# A nanobody against a cyclophilin-like protein from Thalassospira marina

The target, a cyclophilin-like domain-containing protein: MGATVMKVSLLFDDDSVQFALPDNPTARDLLALVPFDVHITDFGQREAIGFLPRPLAVSGPLTKDLSIGDLAYFPKGPYLSVFHNDQRPIIPTSGAIIVGRAICGLKNLAFYDGVSATMMPAVISPKQPSNHRPFAEAV

The starting nanobody (VHH): EVQLVESGGGLVQAGGSLRLSCVASGIISRNSIRAWYRQPPGNERDWVATIIKRVTAYADSVKGRFTVSRDNAKNTLYLQMNSLEPEDTATYYCWDLFGEIWGQGTLVTVSS

Predicted complex (target, then binder):
């Protein structure tokens, strides 16, 4: 049986980043918190950092083994972070909990600093019953 | 290495104001993530406020009353506390994420 994949999307104006969430208590708490607005701040041109409306539940071991595309929660900030470039990381020894992994749109994060975004449940683009194509597709 | 020293705590009447300072002994901390935490008597250490670069965040219980700021020339983090309530009574700690160090704490007592 295919397990239900928990997903969230980080929405900017015309761009988005989609994440698949692992099944752990901290990731489940993130999913329970969406939707929320988040102010995205670039840090070191390697990670996008955002604050949550409240801290997440912390359960299980913390890790320093973070990779490009990981959505990581740092309880000792607290803050949420996405690594989008393979630069030398500054990872606190207390570590982070991986609460997601980017599955599309990751490179969009390189272009945003000091902007507001919205974290949303992943079923964001419902298929309309309309069979008509947008005018733009006619070209 | 970074070493943090808090000061400015004391006894204050409800409705009053205090400004806490946290002096860091390191230039590296200028871009670090810094936070204020507090530990009420007999309770766990609770998050109060965080600053990353110029962006700040606050716990709901202090939003609108407390302001975190930093002076990089003096390697100092500030917490301006206004409209203090008895529930704000706690030992206040400075935290530097990249140095992974706490300060020694400064006691704030708000009398009713």
């Amino acid at each position: 049986m295919g397990a239900t994949v928990m997903k969230v999307s980080l929405l900017f104006d015309d761009d988005s980043v989609q994440f698949a969430l692992p099944d752990n208590p901290t990731a489940r708490d993130l999913l329970a918190l969406v939707p929320f607005d988040v102010h995205i701040t670039d840090f070191g041109q390697r990670e996008a950092i955002g604050f949550l409306p409240r801290p997440l539940a912390v359960s299980g071991p913390l890790t320093k083994d973070l990779s490009i595309g990981d959505l990581a929660y740092f309880p000792k900030g607290p803050y949420l972070s996405v690594f989008h470039n393979d630069q030398r990381p500054i990872i606190p020894t207390s570590g982070a909990i991986i609460v997601g992994r980017a599955i599309c749109g990751l490179k969009n994060l390189a272009f945003y600093d000091g902007v507001s975004a919205t974290m949303m449940p992943a079923v964001i683009s419902p298929k309309q019953p309309s069979n008509h194509r947008p005018f733009a597709e006619a070209v | 290495e970074v070493q943090l020293v808090e000061s400015g705590g004391g006894l204050v009447q409800a409705g009053g104001s205090l400004r806490l300072s946290c002096v860091a002994s390191g230039i590296i901390s200028r871009n670090s993530i810094r936070a204020w935490y507090r530990q009420p008597p007999g309770n766990e250490r609770d998050w109060v406020a965080t600053i990353i670069k110029r962006v700040t965040a606050y716990a709901d219980s202090v939003k609108g009353r407390f302001t975190v700021s930093r002076d990089n020339a003096k390697n100092t983090l500030y917490l301006q506390m206004n409209s203090l309530e008895p529930e704000d009574t706690a030992t206040y700690y400075c935290w530097d994420l990249f140095g992974e160090i706490w300060g020694q704490g400064t006691l704030v007592t708000v009398s009713s």

Residues are numbered sequentially along each chain, without an antibody numbering scheme.

The site on the target combines strands and loops. The strands supply H39, T41, D42, F43, I49 and Y79. The loops supply G44, a nonpolar group comprising F51, L52, P53 and P55, and the stretches from P75 to P78 and from I90 to S94.

All structures, and all verdicts on whether binding improves, worsens or holds, are computed rather than measured. Each mutant is made from the best design so far, called the reference, and compared with it. Every swap is in the binder.

## E to D at position 100

With this CDR3 swap, the mutant scores far above the starting design. The start cannot be placed reliably on the target, so the contacts of E100 are unknown. D100 forms a salt bridge with target K76, rests against P92 and hydrogen-bonds to T93, including its backbone. Aspartate keeps the charge but is one methylene shorter, which may hold the carboxylate at a better distance from these partners. The mutant becomes the reference.

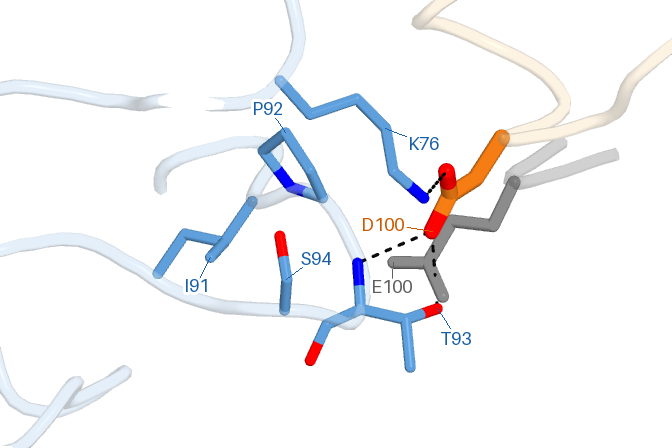
E to D at position 100, with the old side chain gray, the new one orange, and target K76, I91, P92, T93 and S94 blue. Throughout, dashed lines are the polar contacts of just the one model drawn; the text counts only contacts that most of the models share.

## K to Y at position 53 and T to Y at position 56

This CDR2 pair comes out far behind in the prediction. In the reference, K53 lies against target T41, hydrogen-bonds to the D42 backbone and forms a salt bridge with D113, while binder T56 just grazes target F51. The mutant has no dependable placement, so neither swap can be singled out. Both are dropped.

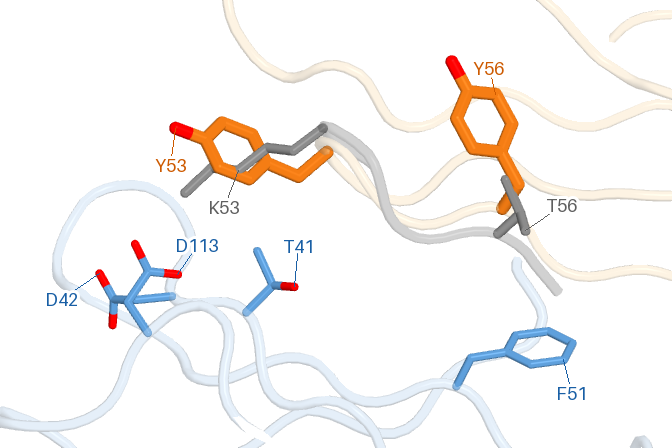
Tyrosines at positions 53 and 56, shown with target T41, D42, F51 and D113.

## A to Y at position 57

Tyrosine at this CDR2 position is far inferior by the score. The methyl group of A57 sits against target F51, whereas the mutant lacks a reliable binding geometry. A large ring may simply not fit there, and the reference keeps alanine.

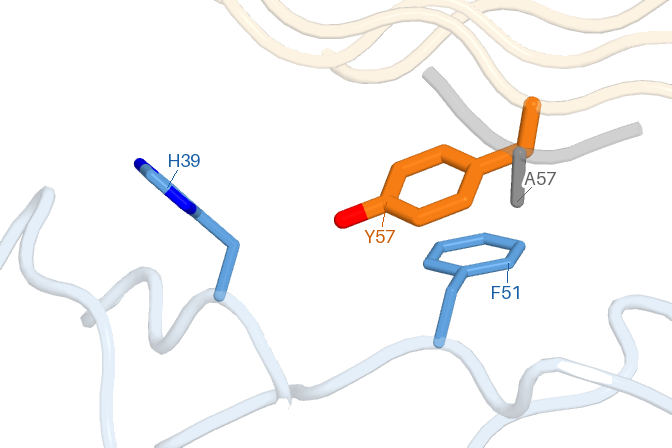
A to Y at position 57, shown with target H39 and F51.

## I to F at position 51 and A to I at position 57

These CDR2 swaps score far below the reference and are discarded. Binder I51 originally brushes target F51, and binder A57 rests on the same residue. With both enlarged, the position of the nanobody becomes uncertain. Crowding is plausible, though either swap could be responsible.

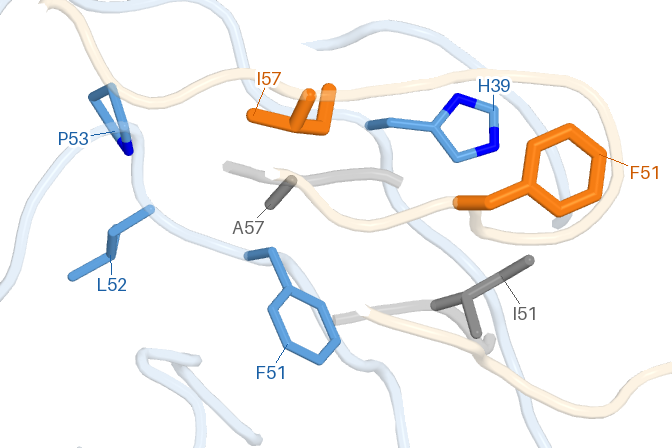
I to F at position 51 and A to I at position 57, with target H39, F51, L52 and P53.

## L to D at position 97 and F to L at position 98

The mutant with both CDR3 swaps comes out ahead in the prediction. L97 makes nonpolar contact with target F43, I90 and P92; D97 keeps P92 and now lies against Y79, forming a hydrogen bond with it. L98 preserves the contact of F98 with target I90, and its backbone hydrogen-bonds to the backbone and side chain of T93.

Elsewhere, binder N31 and I33 reach target F43, binder Y37 moves its hydrogen bond from the backbone of target G77 to that of K76, and binder W95 and D100 leave target P92. The added polar bonds may outweigh the lost packing. Both swaps are carried forward.

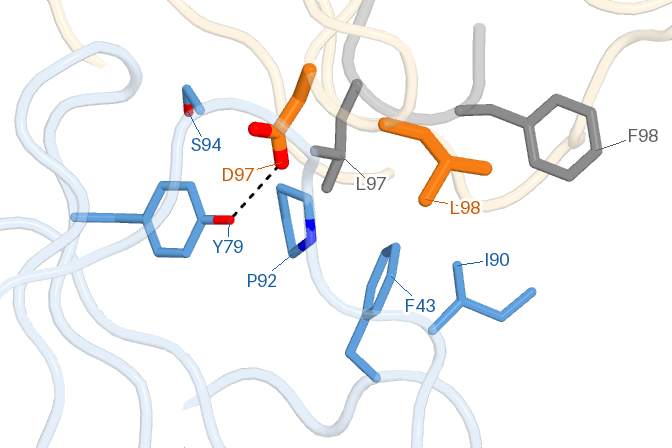
L to D at position 97 and F to L at position 98, with target F43, Y79, I90, P92 and S94.

## N to D at position 31, I to L at position 52 and A to S at position 57

This combination is superior by the score. In CDR1, D31 meets target F43 just as asparagine does, and in CDR2, S57 retains alanine's contact with target F51. Binder residue 52 also stays on F51, but exchanges target F43 and Y79 for T41 and I49.

Binder L98 gains target F43 as I33 loses it, while the Y37 bond to target K76 and the bond between the L98 and target T93 backbones disappear. Leucine's branching may suit the strand surface, but its share of the gain is not isolated. All three swaps enter the reference.

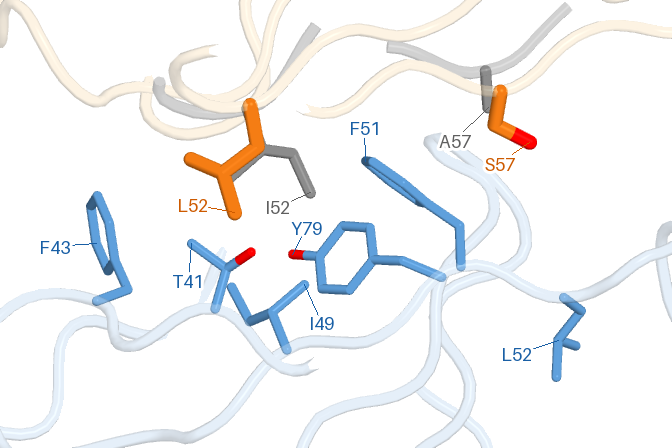
I to L at position 52 and A to S at position 57, with target T41, F43, I49, F51 and Y79.

## A to Y at position 35, K to G at position 53 and W to D at position 95

With a swap in each CDR, the mutant scores far below the reference. Y35 leans on target K76 and G77, where alanine only skims G77. D95 replaces tryptophan's packing against those residues with a salt bridge to K76. G53 gives up lysine's contacts with target T41, D42 and D113 and only grazes F43.

The nanobody also shifts, separating its W47, L52 and V55 from target P55, T41 and H39, respectively. A new salt bridge apparently cannot offset such widespread losses, and the reference stands.

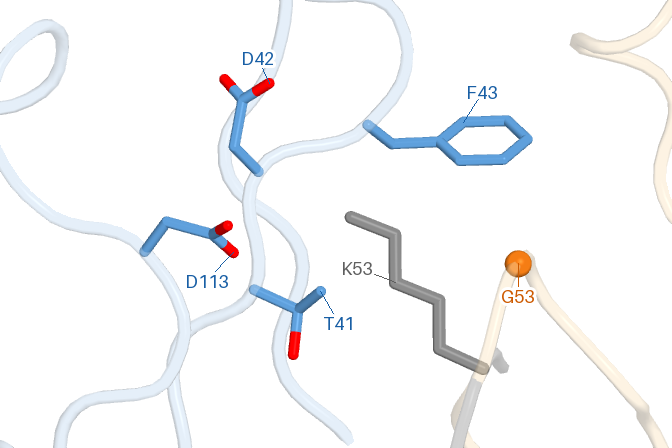
K to G at position 53, with target T41, D42, F43 and D113.

## D to W at position 31

This CDR1 swap scores about level with the reference. Both side chains lie against target F43, and binder Y37 regains its bond to the target K76 backbone. Position 31 seems tolerant of size and charge, with no evident reward for extra aromatic surface. D31 stays.

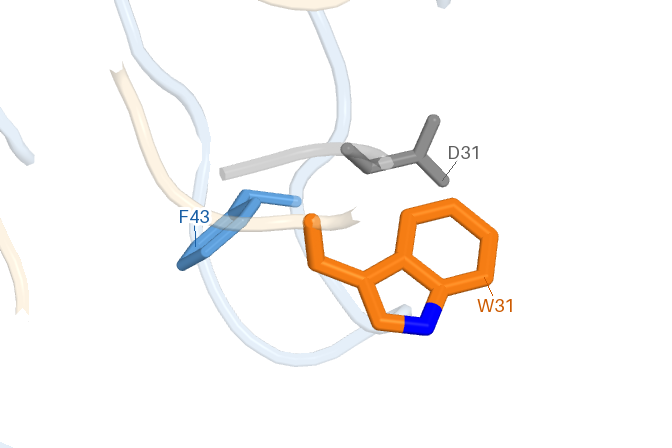
D to W at position 31, beside target F43.

## K to D at position 53 and S to N at position 57

The prediction puts this CDR2 mutant far behind. D53 has no lasting partner in place of lysine's contacts with target T41, D42 and D113. N57 remains on target F51, as serine does, and binder Y37 recovers its bond to target K76. Reversing the charge near acidic target residues is a likely cost, though the larger residue at 57 may contribute. Neither swap is kept.

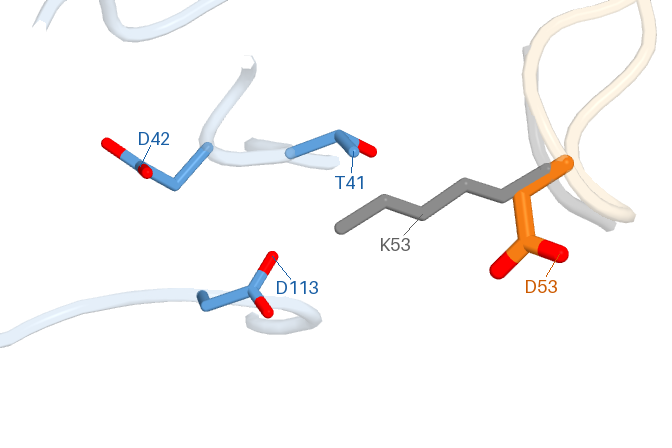
K to D at position 53, with target T41, D42 and D113.

## S to Y at position 29, S to V at position 57 and G to K at position 99

Together, these swaps are far inferior by the score. In CDR1, Y29 reaches target I90, where serine has no regular partner. V57 keeps the contact with target F51, and K99 in CDR3 loses glycine's faint touch on target T93. These contacts do not explain so large a drop. The reference is unchanged.

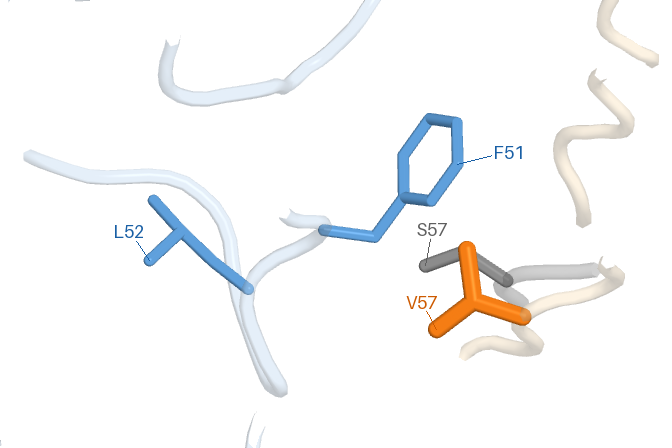
S to V at position 57, with target F51 and L52.

## S to I at position 29, R to L at position 34 and K to Y at position 53

This mutant scores above the reference. CDR1 positions 29 and 34 have no persistent contact with the target before or after. Y53 gives up lysine's bonds to target D42 and D113 and lies against T41 and F43. Binder I33 returns to target F43 as D31 and L98 leave it, and the bonds from binder Y37 and L98 to the backbones of target K76 and T93 reappear.

Aromatic packing may compensate for the salt bridge, and the CDR1 swaps may act indirectly. The earlier setback with Y53 therefore seems to depend on its context, which includes tyrosine at 56. All three swaps are retained.

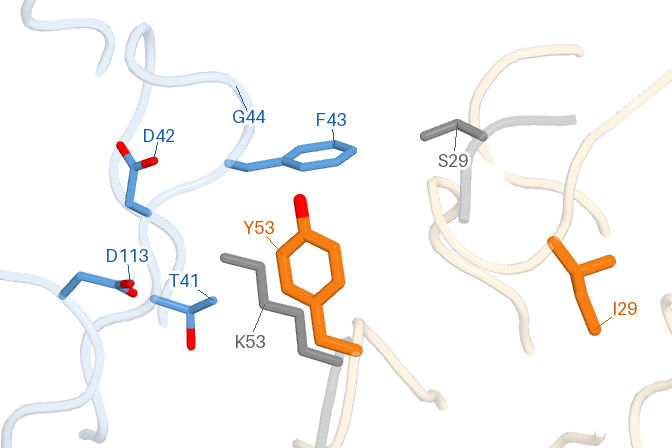
K to Y at position 53 and S to I at position 29, with target T41, D42, F43, G44 and D113.

## Y to F at position 53 and D to E at position 97

The pair comes out behind in the prediction and is set aside. F53 keeps tyrosine's contacts with target T41 and F43. E97, like aspartate, hydrogen-bonds to target Y79 and rests against Y79 and P92. The unchanged contacts leave open whether the missing hydroxyl or the longer acid is at fault.

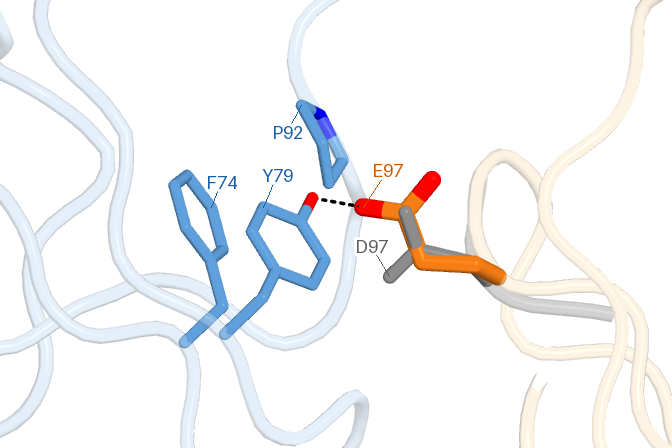
D to E at position 97, with target F74, Y79 and P92.

## Y to E at position 53, D to S at position 97 and L to Y at position 98

This mutant is inferior by the score. E53 only skims target T41 and D42, in place of tyrosine's packing. S97 loses the bond to target Y79 and scarcely reaches P92. Y98 loses the bonds to target T93 and merely brushes R46 and I90.

Binder Y37 switches back to target G77, binder W95 and D100 return to target P92, and D100 no longer rests on T93. Looser contact at all three swapped positions probably accounts for the decline. The reference stays.

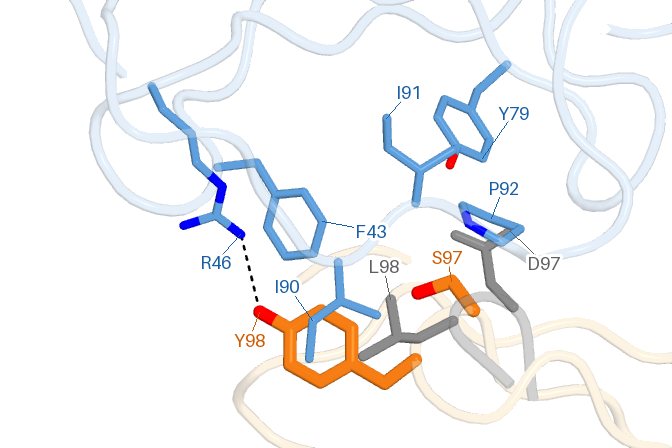
D to S at position 97 and L to Y at position 98, with target F43, R46, Y79, I90 and P92.

## I to F at position 33, L to F at position 52 and S to R at position 57

These swaps score far below the reference and are not adopted. Beforehand, binder I33 meets target F43 and Y79, binder L52 nestles among target T41, F43, I49 and F51, and binder S57 also touches F51. The mutant yields no trustworthy arrangement of the complex, suggesting that this surface cannot take all the added bulk.

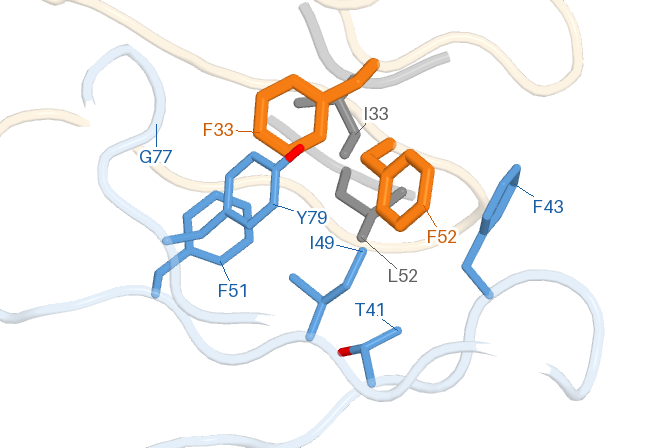
Phenylalanines at positions 33 and 52, with target T41, F43, I49, F51 and Y79.

## Y to F at position 53, L to F at position 98 and D to Y at position 100

The mutant falls far behind in the prediction. In the reference, Y53 covers target T41 and F43, L98 engages target I90 and T93, and D100 pairs with target K76 beside T93 and S94. The new contacts cannot be assigned because the placement is unreliable. Loss of the carboxylate is a reasonable suspect, since F53 and F98 each occur in other designs that keep a defined interface. None of the swaps is kept.

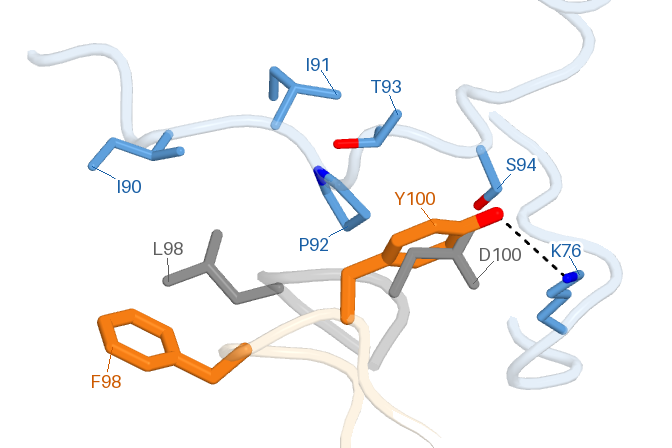
L to F at position 98 and D to Y at position 100, with target K76 and I90 through S94.

## S to I at position 57

On its own, this swap scores below the reference. Serine and isoleucine both touch target F51, so the contacts offer no direct explanation. Taken with the tyrosine result, it suggests that small size matters more here than hydrophobicity. Serine remains.

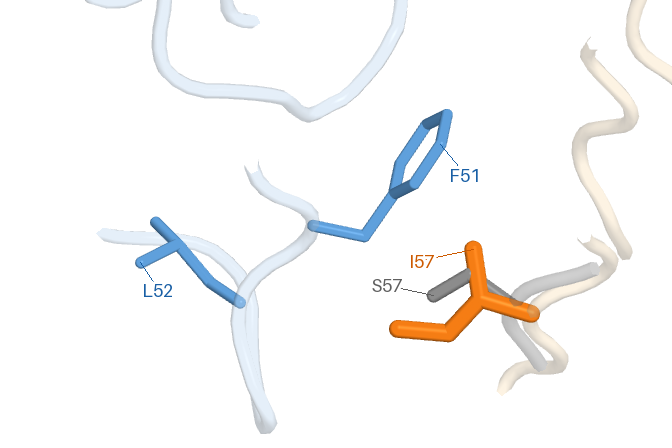
S to I at position 57, with target F51 and L52.

## W to I at position 95

This single CDR3 swap is far inferior by the score. Tryptophan spans target K76 and G77, whereas isoleucine reaches only K76. Binder L98 gains contact with target P92 but loses a hydrogen bond to T93. The broad indole probably covers this loop in a way a compact side chain cannot, and W95 is retained.

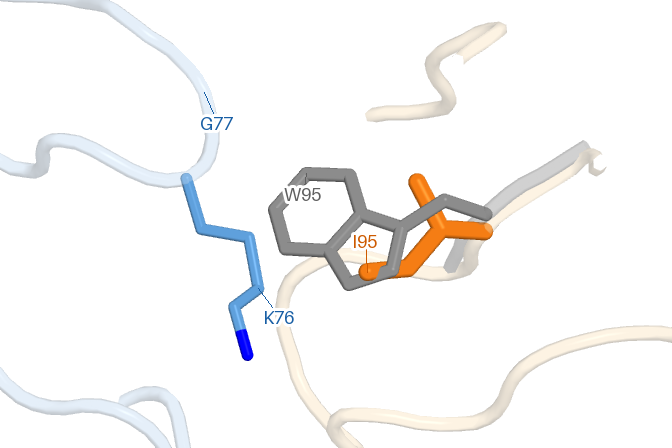
W to I at position 95, with target K76 and G77.

## Y to F at position 53, L to W at position 98 and G to F at position 99

This combination comes out behind in the prediction. F53 preserves the contacts with target T41 and F43, and F99, like glycine, only grazes target T93. W98 keeps leucine's interactions and adds target I91 and P92. Binder D100 gains packing against target K76, while binder I33 loses target F43. The wider contact brings no net benefit, for reasons that remain unclear, and the swaps are dropped.

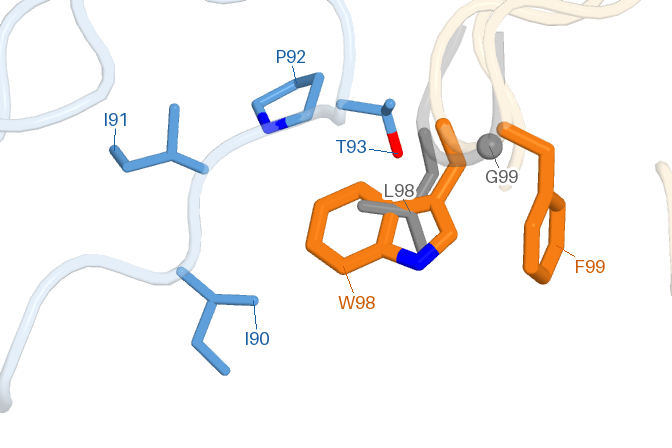
L to W at position 98 and G to F at position 99, with target I90, I91, P92 and T93.

## The resulting design and what the target favors

The best design overall is the reference established by the swaps at positions 29, 34 and 53. It scores far above the start, has a confidently predicted interface, and carries the new residues I29, D31, L34, L52, Y53, S57, D97, L98 and D100.

Its sequence: EVQLVESGGGLVQAGGSLRLSCVASGIIIRDSILAWYRQPPGNERDWVATILYRVTSYADSVKGRFTVSRDNAKNTLYLQMNSLEPEDTATYYCWDDLGDIWGQGTLVTVSS

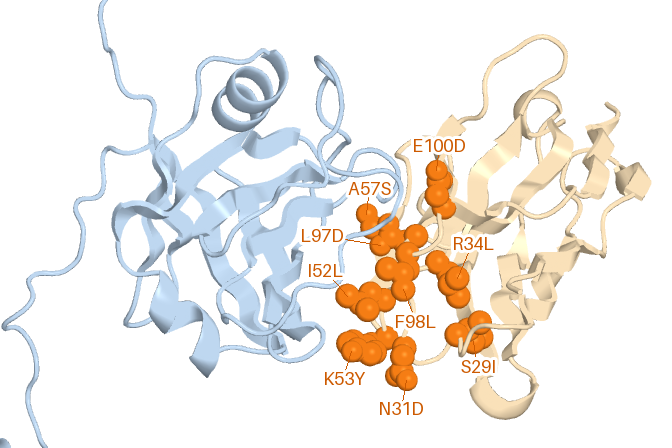
The whole final complex, with the target pale blue, the binder pale orange and side chains that differ from the start as orange spheres.

In CDR3, the predictions favor a short acid at 100, paired with target K76, and a broad aromatic at 95, covering target K76 and G77. Single swaps support both preferences. Aspartate at 97, bonded to target Y79, and leucine at 98, lying on target I90 with its backbone bonded to T93, are supported as a pair.

Across the target's T41, F43, I49, F51 and Y79, the favored design presents aliphatic side chains at 33 and 52 and tyrosine at 53, although that evidence comes from combined swaps. At 57, facing target F51, the predictions prefer a small residue such as serine or alanine.

Several untested binder residues complete the modelled interface. Framework Y37, W47 and W102 engage the target loop from K76 to P78, with W47 also reaching P55. Binder T50 meets target F51 and G77, and binder V55 meets target H39 and F51.

The predictions argue against lengthening the acid at 100, shrinking the tryptophan at 95 or adding bulk at 57. Combinations that enlarge 33 and 52, remove the charge at 100, or put glycine or an acid at 53 also fare poorly. Side chains sized to fit, with polar groups facing specific partners, are favored over added contact alone.